# An antibody Fv at the surface of a GOLD domain protein

The target was a GOLD domain-containing protein from Hymenobacter.

Target sequence: MNILLFAAFALGLTSCLSTSPDTCQSTALTPVLSATGPKTIAVNQPATFTLSYEIQNGCGTFAGLQEQANTDTRLVGVNIKYDGCNCPQTVTPAQTTYTFQPTTAGTYYVRFVGSTGYLIDTLVAK

Starting Fv, numbered sequentially along each chain: VH: EVQLVESGGGLVQPGGSLRLSCAASGFRLKFNFMNWVRQAPGKGLEWVGQILSFYKGSTTHYAESVKGRFTISRDDSKNSLYLQMNSLKTEDTAVYYCARVDPMYLQSILYWGQGTTVTVSS VL: DIVMTQTPLSLSVTPGQPASISCKSSQSLVDSDGNTELNWVLQKPGQSPQRLIYEASYRSSGVPDRFSGSGSGTDFTLKISRVEAEDVGVYYCMQSLDLYTFGQGTKLEIK

Co-folded model of the target and the binder:
């Protein structure tokens, strides 16, 4: 009688009905929608690309770029941090910059992670 | 830390049904391409199917051997991936892995769960 | 479907010696962007699969540099310059151009 009622309410785990931090906090790449920058650059000078993207709800904020570099290739993704369980359903356009400084002459391929694949900008460093 | 934990495996008779779950932590399934891959006892890896991200309309694709019998779904509020298996056959006996595609290399599978075992026998 | 064929299916290697595994696809794995959609996956005994190589030749983070991938088109090779005891397991090539297909696997054992 009293044990069953106490156990049932204790096992109700109302404190466990709160979502885990992982279900209300996450980081995700957002597709790069456009990427604009130089086609040529002097060696040892920075090349700056302007990236357009969207934040999918009101809980999102820009969380930095993710970069993978190889000799002549740069792969770049835009991270968004979503923090909150009850988010305004507003899609917000946004921009950021990616800067890359070639130290040797050559042709570089800057790949931006999109929705269906990559946006590829070719940069010639002289 | 990225983690994928499969569950729901067990013993089932031919013709039966079973639903596998994959709980994801450290990332949101909604924005990721996810796969199911299986491995029959003593055999190699076999792709089962995929669900693409929200940006690709959450489109699903299946191996011919399971098409029409298996359905992949995702519950974004629970951050969980599911494999509904119907009309099970003995050849469906396997360890089932959920797997996450590399978010930077959009076709390459990078993260794998621990697997859950499905045994289909009479 | 793209068929992936691995050779050999089994390999016994003395520690410190090199190993080489071949993988052939039934069609080119070069996509429309010029990327080669060939991956190498290792499954150690009792463990889940793990990616070693992507885009034919790039090592995943944490993979030792004694592992190298090469090839393009339809013919691919995974080389281990000096096999160590921790390298035992089954090696799979996997195409990621049109959905996913695995090779049959190559079991690497220490002799």
């Amino acid at each position: 009688m009293n044990i069953l009622l106490f156990a049932a309410f204790a096992l109700g785990l109302t404190s466990c009905l709160s979502t885990s931090p992982d279900t209300c906090q996450s980081t995700a790449l957002t597709p790069v929608l456009s990427a604009t920058g130089p086609k040529t650059i002097a060696v040892n000078q920075p090349a700056t690309f302007t990236l357009s993207y969207e934040i999918q709800n009101g809980c999102g904020t820009f969380a930095g770029l993710q970069e993978q570099a190889n000799t002549d290739t740069r792969l770049v993704g835009v991270n968004i941090k979503y923090d909150g369980c009850n988010c305004p359903q507003t899609v917000t356009p946004a921009q950021t910059t990616y800067t890359f400084q070639p130290t040797t002459a050559g042709t570089y391929y800057v790949r931006f992670v999109g929705s269906t694949g990559y946006l590829i900008d070719t940069l010639v460093a002289k | 830390e990225v983690q994928l934990v499969e569950s729901g495996g067990g013993l089932v008779q031919p013709g039966g049904s079973l639903r596998l779950s994959c709980a994801a932590s450290g990332f949101r399934l909604k924005f990721n391409f996810m796969n199911w891959v299986r491995q029959a006892p003593g055999k190699g890896l076999e792709w089962v199917g995929q669900i693409l991200s929200f940006y690709k309309g959450s489109t699903t694709h299946y191996a011919e051997s399971v098409k029409g019998r298996f359905t992949i779904s995702r519950d974004d509020s629970k951050n969980s991936l599911y494999l509904q298996m119907n009309s099970l056959k003995t050849e469906d006996t396997a360890v089932y892995y959920c797997a996450r595609v590399d978010p930077m290399y959009l076709q390459s599978i990078l993260y794998w769960g621990q697997g859950t075992t499905v045994t289909v026998s009479s | 479907d793209i068929v992936m064929t691995q050779t050999p299916l089994s390999l016994s290697v003395t520690p410190g010696q090199p190993a080489s595994i071949s993988c052939k696809s039934s069609q080119s794995l070069v996509d429309s962007d010029g990327n080669t959609e060939l991956n190498w996956v290792l499954q150690k005994p009792g463990q889940s699969p793990q990616r070693l190589i992507y885009e034919a030749s790039y090592r995943s983070s944490g993979v030792p540099d004694r592992f190298s991938g090469s090839g393009s088109g339809t013919d691919f090779t995974l080389k281990i310059s000096r096999v160590e005891a921790e390298d035992v397991g089954v090696y799979y090539c996997m195409q990621s151009l049109d959905l996913y297909t695995f090779g049959q696997g190559t079991k690497l054992e220490i002799k």

All structures and changes in binding were computed predictions, untested by experiment.

## The aromatic rim and central methionine

Round 1 combined heavy Phe31→Ile/Phe54→Asp. Phe31, in CDR-H1, had rested against target Ala28, Gln56 and Tyr82, while Phe54, in CDR-H2, grazed target Gln56. Predicted affinity fell sharply, and no reliable bound arrangement emerged. Lost aromatic surface or the added charge could have been responsible.

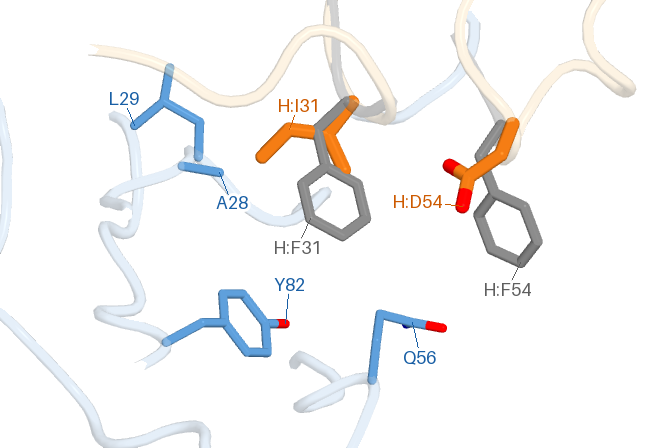
Heavy Phe31→Ile/Phe54→Asp is overlaid on the earlier pose, with old side chains gray, new ones orange, and target Ala28, Leu29, Gln56 and Tyr82 blue. Dashes in these pictures mark polar contacts in a single prediction; the text goes by what most predictions agree on, which may be fewer bonds.

Round 2 made heavy Tyr55→Arg, replacing a CDR-H2 ring that lay against target Pro31 and Gln56. The calculation strongly disfavored it. The Fv could not be placed with confidence, perhaps because a flexible, charged side chain was a poor partner for the nonpolar proline ring.

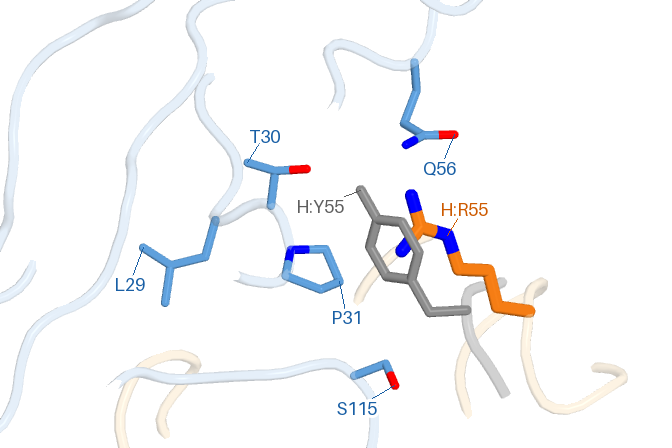
Heavy Tyr55→Arg is shown with target Leu29, Thr30, Pro31, Gln56 and Ser115.

In round 3, heavy Met104→His altered a CDR-H3 residue nestled among target Leu29, Gln66, Leu75, Val76, Gly77 and Val113, with a backbone hydrogen bond to target Tyr118. The modelled interaction became much weaker, with no dependable pose. A rigid, polar ring probably could not follow this largely hydrophobic surface as methionine had.

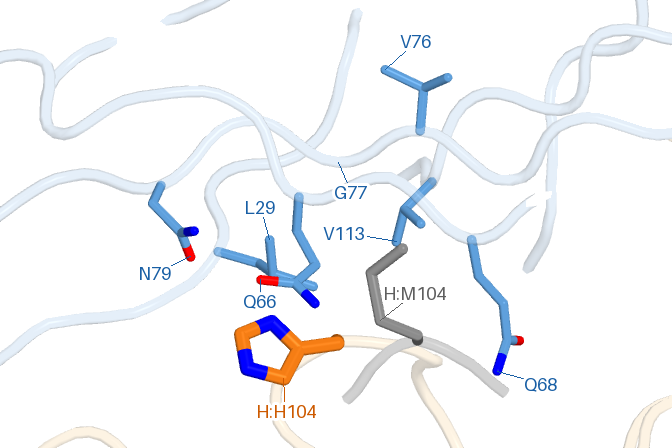
Heavy Met104→His is shown among target Leu29, Gln66, Gln68, Val76, Gly77, Asn79 and Val113.

Round 4 paired heavy Tyr55→Asp/light Tyr58→Leu. The heavy tyrosine had contacted target Pro31 and Gln56, and the light one, in CDR-L2, target Asn70. The pair was predicted to be severely damaging and left the binding geometry uncertain. Charge at heavy position 55 was again a suspect, although the two effects could not be separated. The starting design remained the baseline.

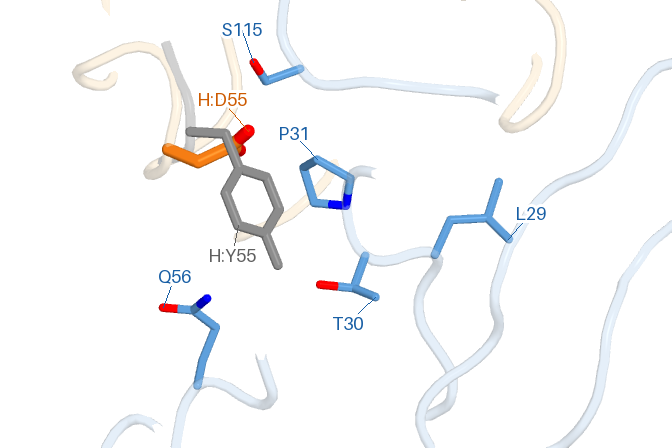
Heavy Tyr55→Asp is overlaid on the earlier pose beside target Leu29, Thr30, Pro31, Gln56 and Ser115.

## Around target Gln68

Round 5 introduced heavy Tyr105→Ile in CDR-H3, where the ring had pressed against target Gln68 and Leu75. Predicted affinity rose greatly, and the variant became the baseline. Isoleucine only brushed those residues and target Tyr118, so the contacts did not explain the gain. A smaller, branched residue may have let the loop settle more comfortably.

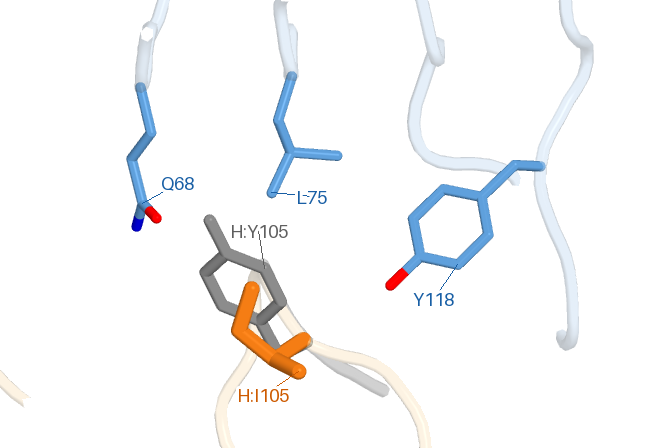
Heavy Tyr105→Ile is shown with target Gln68, Leu75 and Tyr118.

Round 6 tested light Tyr54→Lys/Tyr58→Phe. Framework Tyr54 had skimmed target Gln68, and Tyr58 had leaned on target Asn70. The modelled interaction got weaker, and the pair was dropped. Lysine hydrogen-bonded to target Gln68, phenylalanine kept the Asn70 contact, and heavy Ile105 settled against target Leu75. The cost of stripping water from lysine may have outweighed these contacts, but neither substitution was tested alone.

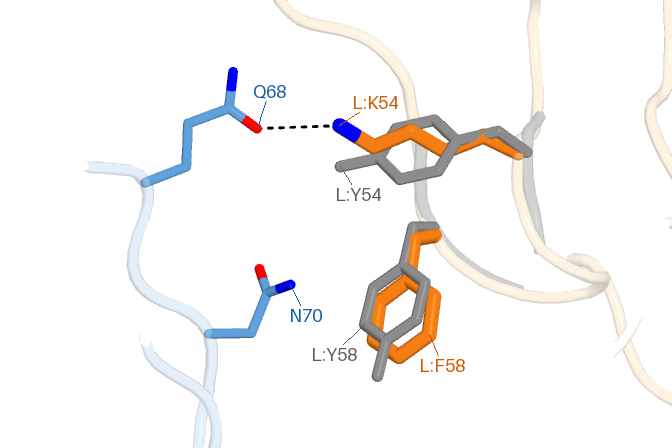
Light Tyr54→Lys/Tyr58→Phe is shown beside target Gln68 and Asn70.

## The faces of CDR-H2 and CDR-H3

Round 7 returned to the ring beside target Pro31 and Gln56 with heavy Tyr55→Leu. The substitution was predicted to be tolerated, without gain, and the baseline stood. Leucine preserved both contacts, suggesting that nonpolar bulk mattered more here than aromaticity.

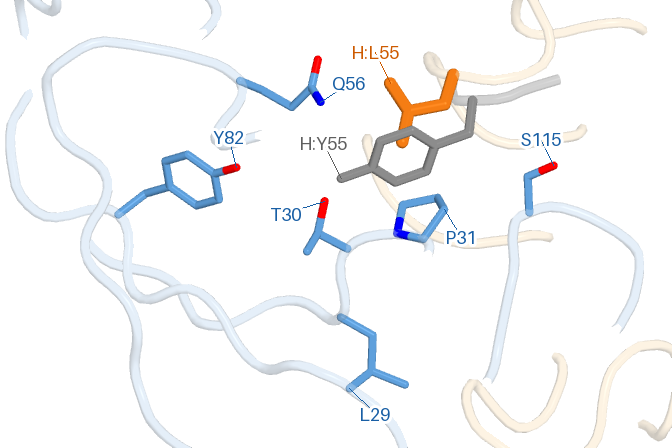
Heavy Tyr55→Leu is shown with target Leu29, Thr30, Pro31, Gln56, Tyr82 and Ser115.

Round 8 changed the same tyrosine in heavy Tyr55→His/Leu106→Gly. Leu106, in CDR-H3, had covered target Val113, Thr116, Gly117 and Tyr118, making a backbone hydrogen bond to the last. Predicted affinity fell steeply, and no convincing complex formed in the model. Glycine may have removed packing and loosened the loop, though the more polar histidine could also have contributed.

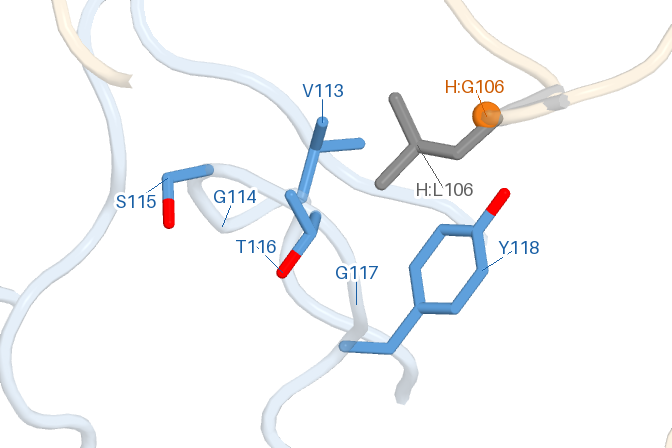
Heavy Leu106→Gly is overlaid on the earlier pose along target Val113 through Tyr118.

In round 9, heavy Phe54→Tyr added a hydroxyl to a ring that now sat against target Gln56. The calculation disfavored it, so phenylalanine stayed. Tyrosine made only glancing contact with that glutamine, possibly because accommodating the hydroxyl shifted the ring.

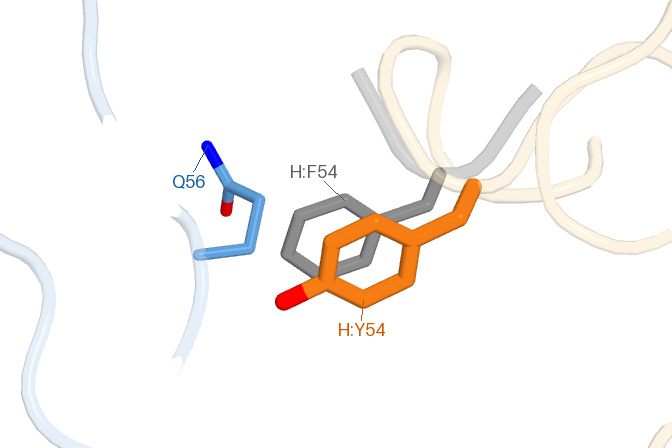
Heavy Phe54→Tyr is shown beside target Gln56.

Round 10 placed heavy Met104→Arg in the patch where methionine met target Leu29, Leu75, Val113 and their neighbors. This was predicted to be highly damaging and yielded no trustworthy pose. Together with the histidine result, it suggested that the site resisted burying polar or charged groups.

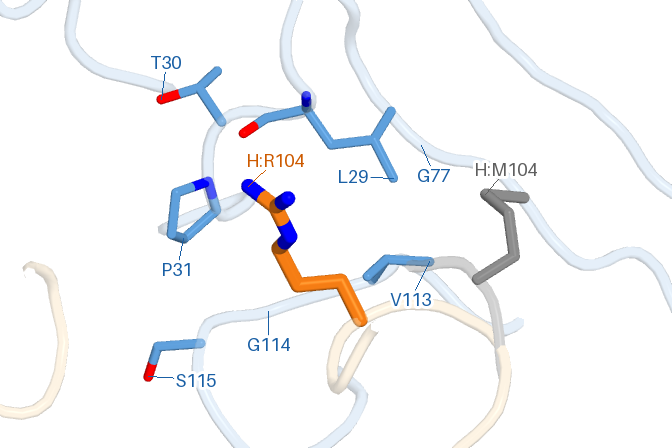
Heavy Met104→Arg is overlaid on the earlier pose among target Leu29, Thr30, Pro31, Gly77, Val113, Gly114 and Ser115.

## The light chain beside target Arg111

Round 11, light Glu55→Asp, shortened a CDR-L2 side chain that formed a salt bridge with target Arg111. Predicted affinity was essentially unchanged, and the baseline kept glutamate. Aspartate made no persistent target contact, implying that the bridge contributed little overall, as is common when water competes for both charges.

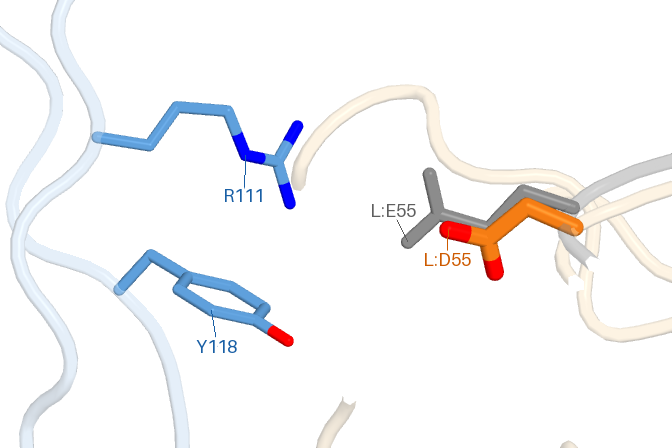
Light Glu55→Asp is shown with target Arg111 and Tyr118.

Round 12 combined heavy Val101→Asn/light Asn35→Ile. The CDR-H3 valine had no lasting target contact, while the CDR-L1 asparagine just reached target Arg111 and Tyr118. The modelled interaction got stronger, and both substitutions entered the baseline. Light Ile35 packed against both target residues, heavy Asn101 still lacked a steady partner on the target, and heavy Gln107 gained a hydrogen bond to the target Thr116 backbone. Isoleucine plausibly suited the tyrosine ring and arginine's aliphatic stem, but an indirect contribution from heavy Asn101 remained possible.

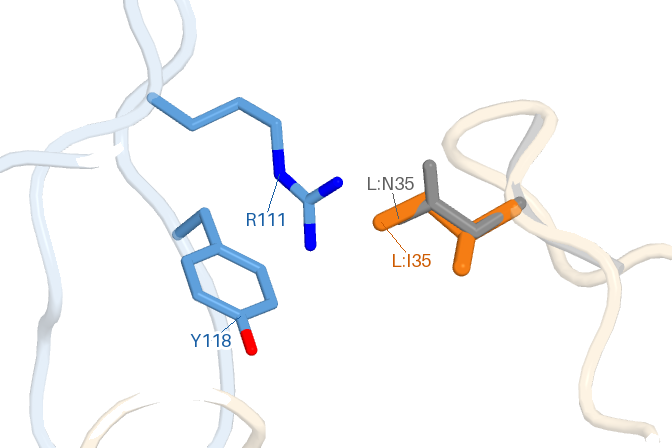
Light Asn35→Ile is shown beside target Arg111 and Tyr118.

## The target loop around Thr116

Round 13 made heavy Phe33→His in CDR-H1, where the ring had lightly touched target Ser115. The calculation showed no clear preference, and phenylalanine was retained. Histidine hydrogen-bonded to that serine's backbone, perhaps just repaying the cost of desolvation.

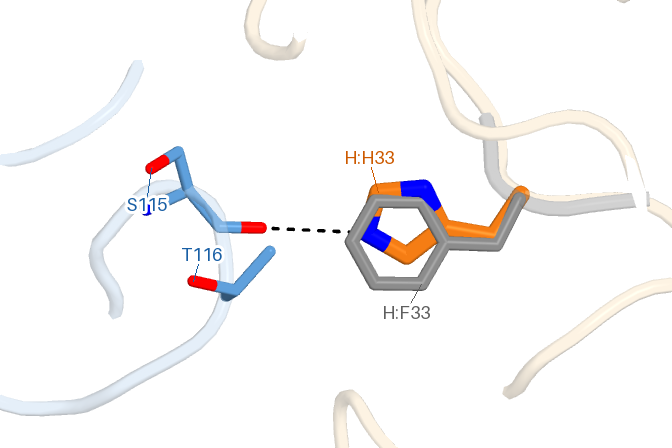
Heavy Phe33→His is shown with target Ser115 and Thr116.

In round 14, heavy Leu106→Asn replaced the side chain lying across target Val113, Thr116, Gly117 and Tyr118. Predicted affinity held level, leaving the baseline unchanged. Asparagine hydrogen-bonded to the backbone of target Gly114 and Gly117 and kept the Thr116 packing and backbone bond to Tyr118, while heavy Gln107 lost its hydrogen bond. The new polar contacts apparently balanced the losses.

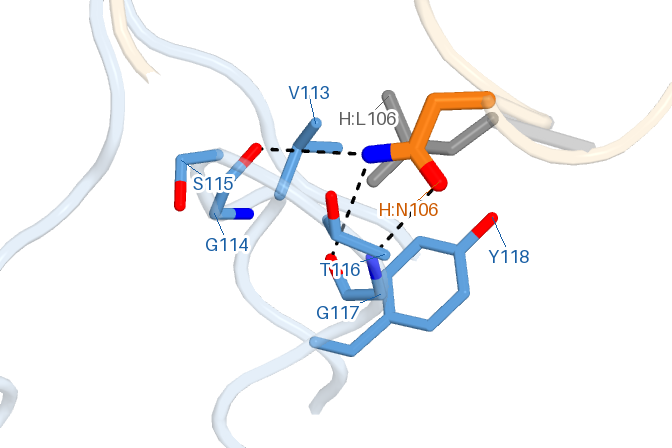
Heavy Leu106→Asn is shown along target Val113 through Tyr118.

Round 15 introduced heavy Lys56→Ala in CDR-H2, where lysine had rested on target Thr116. It was predicted to be advantageous and was carried forward. Alanine only grazed target Ser115 and Thr116, while heavy Tyr55 gained contact with target Thr30. Removing a long, charged side chain may have allowed its neighbor a closer fit.

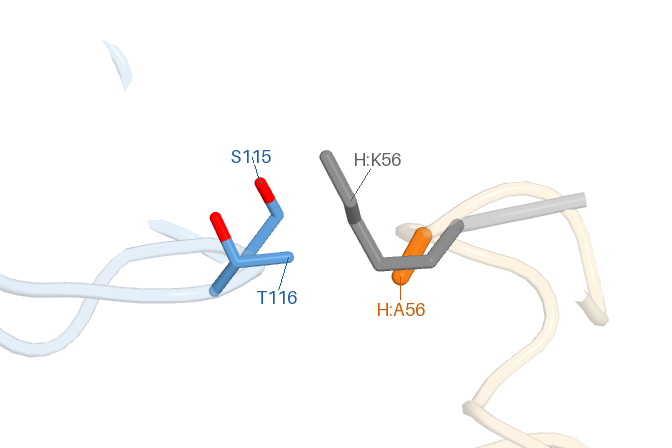
Heavy Lys56→Ala is shown beside target Ser115 and Thr116.

## The interface as a whole

The best design carried heavy Lys56→Ala/Val101→Asn/Tyr105→Ile and light Asn35→Ile. Its interface was confidently modelled, and the calculation strongly favored it over the start.

Final sequence: VH: EVQLVESGGGLVQPGGSLRLSCAASGFRLKFNFMNWVRQAPGKGLEWVGQILSFYAGSTTHYAESVKGRFTISRDDSKNSLYLQMNSLKTEDTAVYYCARNDPMILQSILYWGQGTTVTVSS VL: DIVMTQTPLSLSVTPGQPASISCKSSQSLVDSDGITELNWVLQKPGQSPQRLIYEASYRSSGVPDRFSGSGSGTDFTLKISRVEAEDVGVYYCMQSLDLYTFGQGTKLEIK

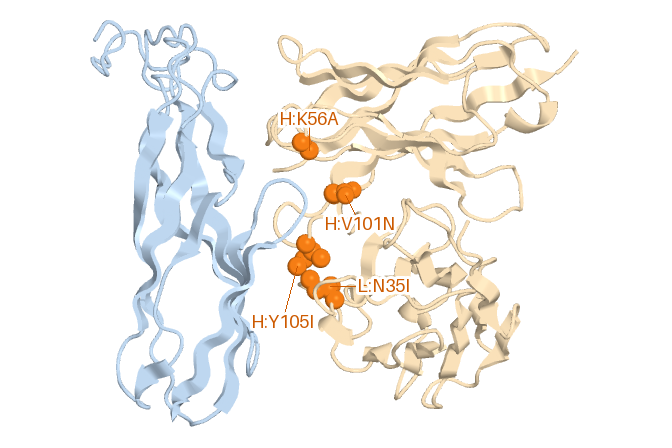
The final complex is shown with the target pale blue, the binder pale orange and side chains that differ from the start as orange spheres.

The predictions favored an interface centered on CDR-H3, with flexible, nonpolar heavy Met104 against target Leu29, Leu75 and Val113. Heavy positions 104 and 106 both made backbone hydrogen bonds to target Tyr118, and 106 accepted either leucine packing or asparagine hydrogen bonding. Around this center, the preferred design kept phenylalanine at heavy 31 and 54, while tyrosine or leucine served at heavy 55. Smaller residues were favored at heavy 105 (isoleucine) and 56 (alanine), as was hydrophobic light Ile35 in combination with heavy Asn101.

The calculations argued against histidine or arginine at heavy 104, charge at heavy 55 and an added hydroxyl at heavy 54. The salt bridge to target Arg111 appeared dispensable, and an extra hydrogen bond did not by itself assure higher predicted affinity.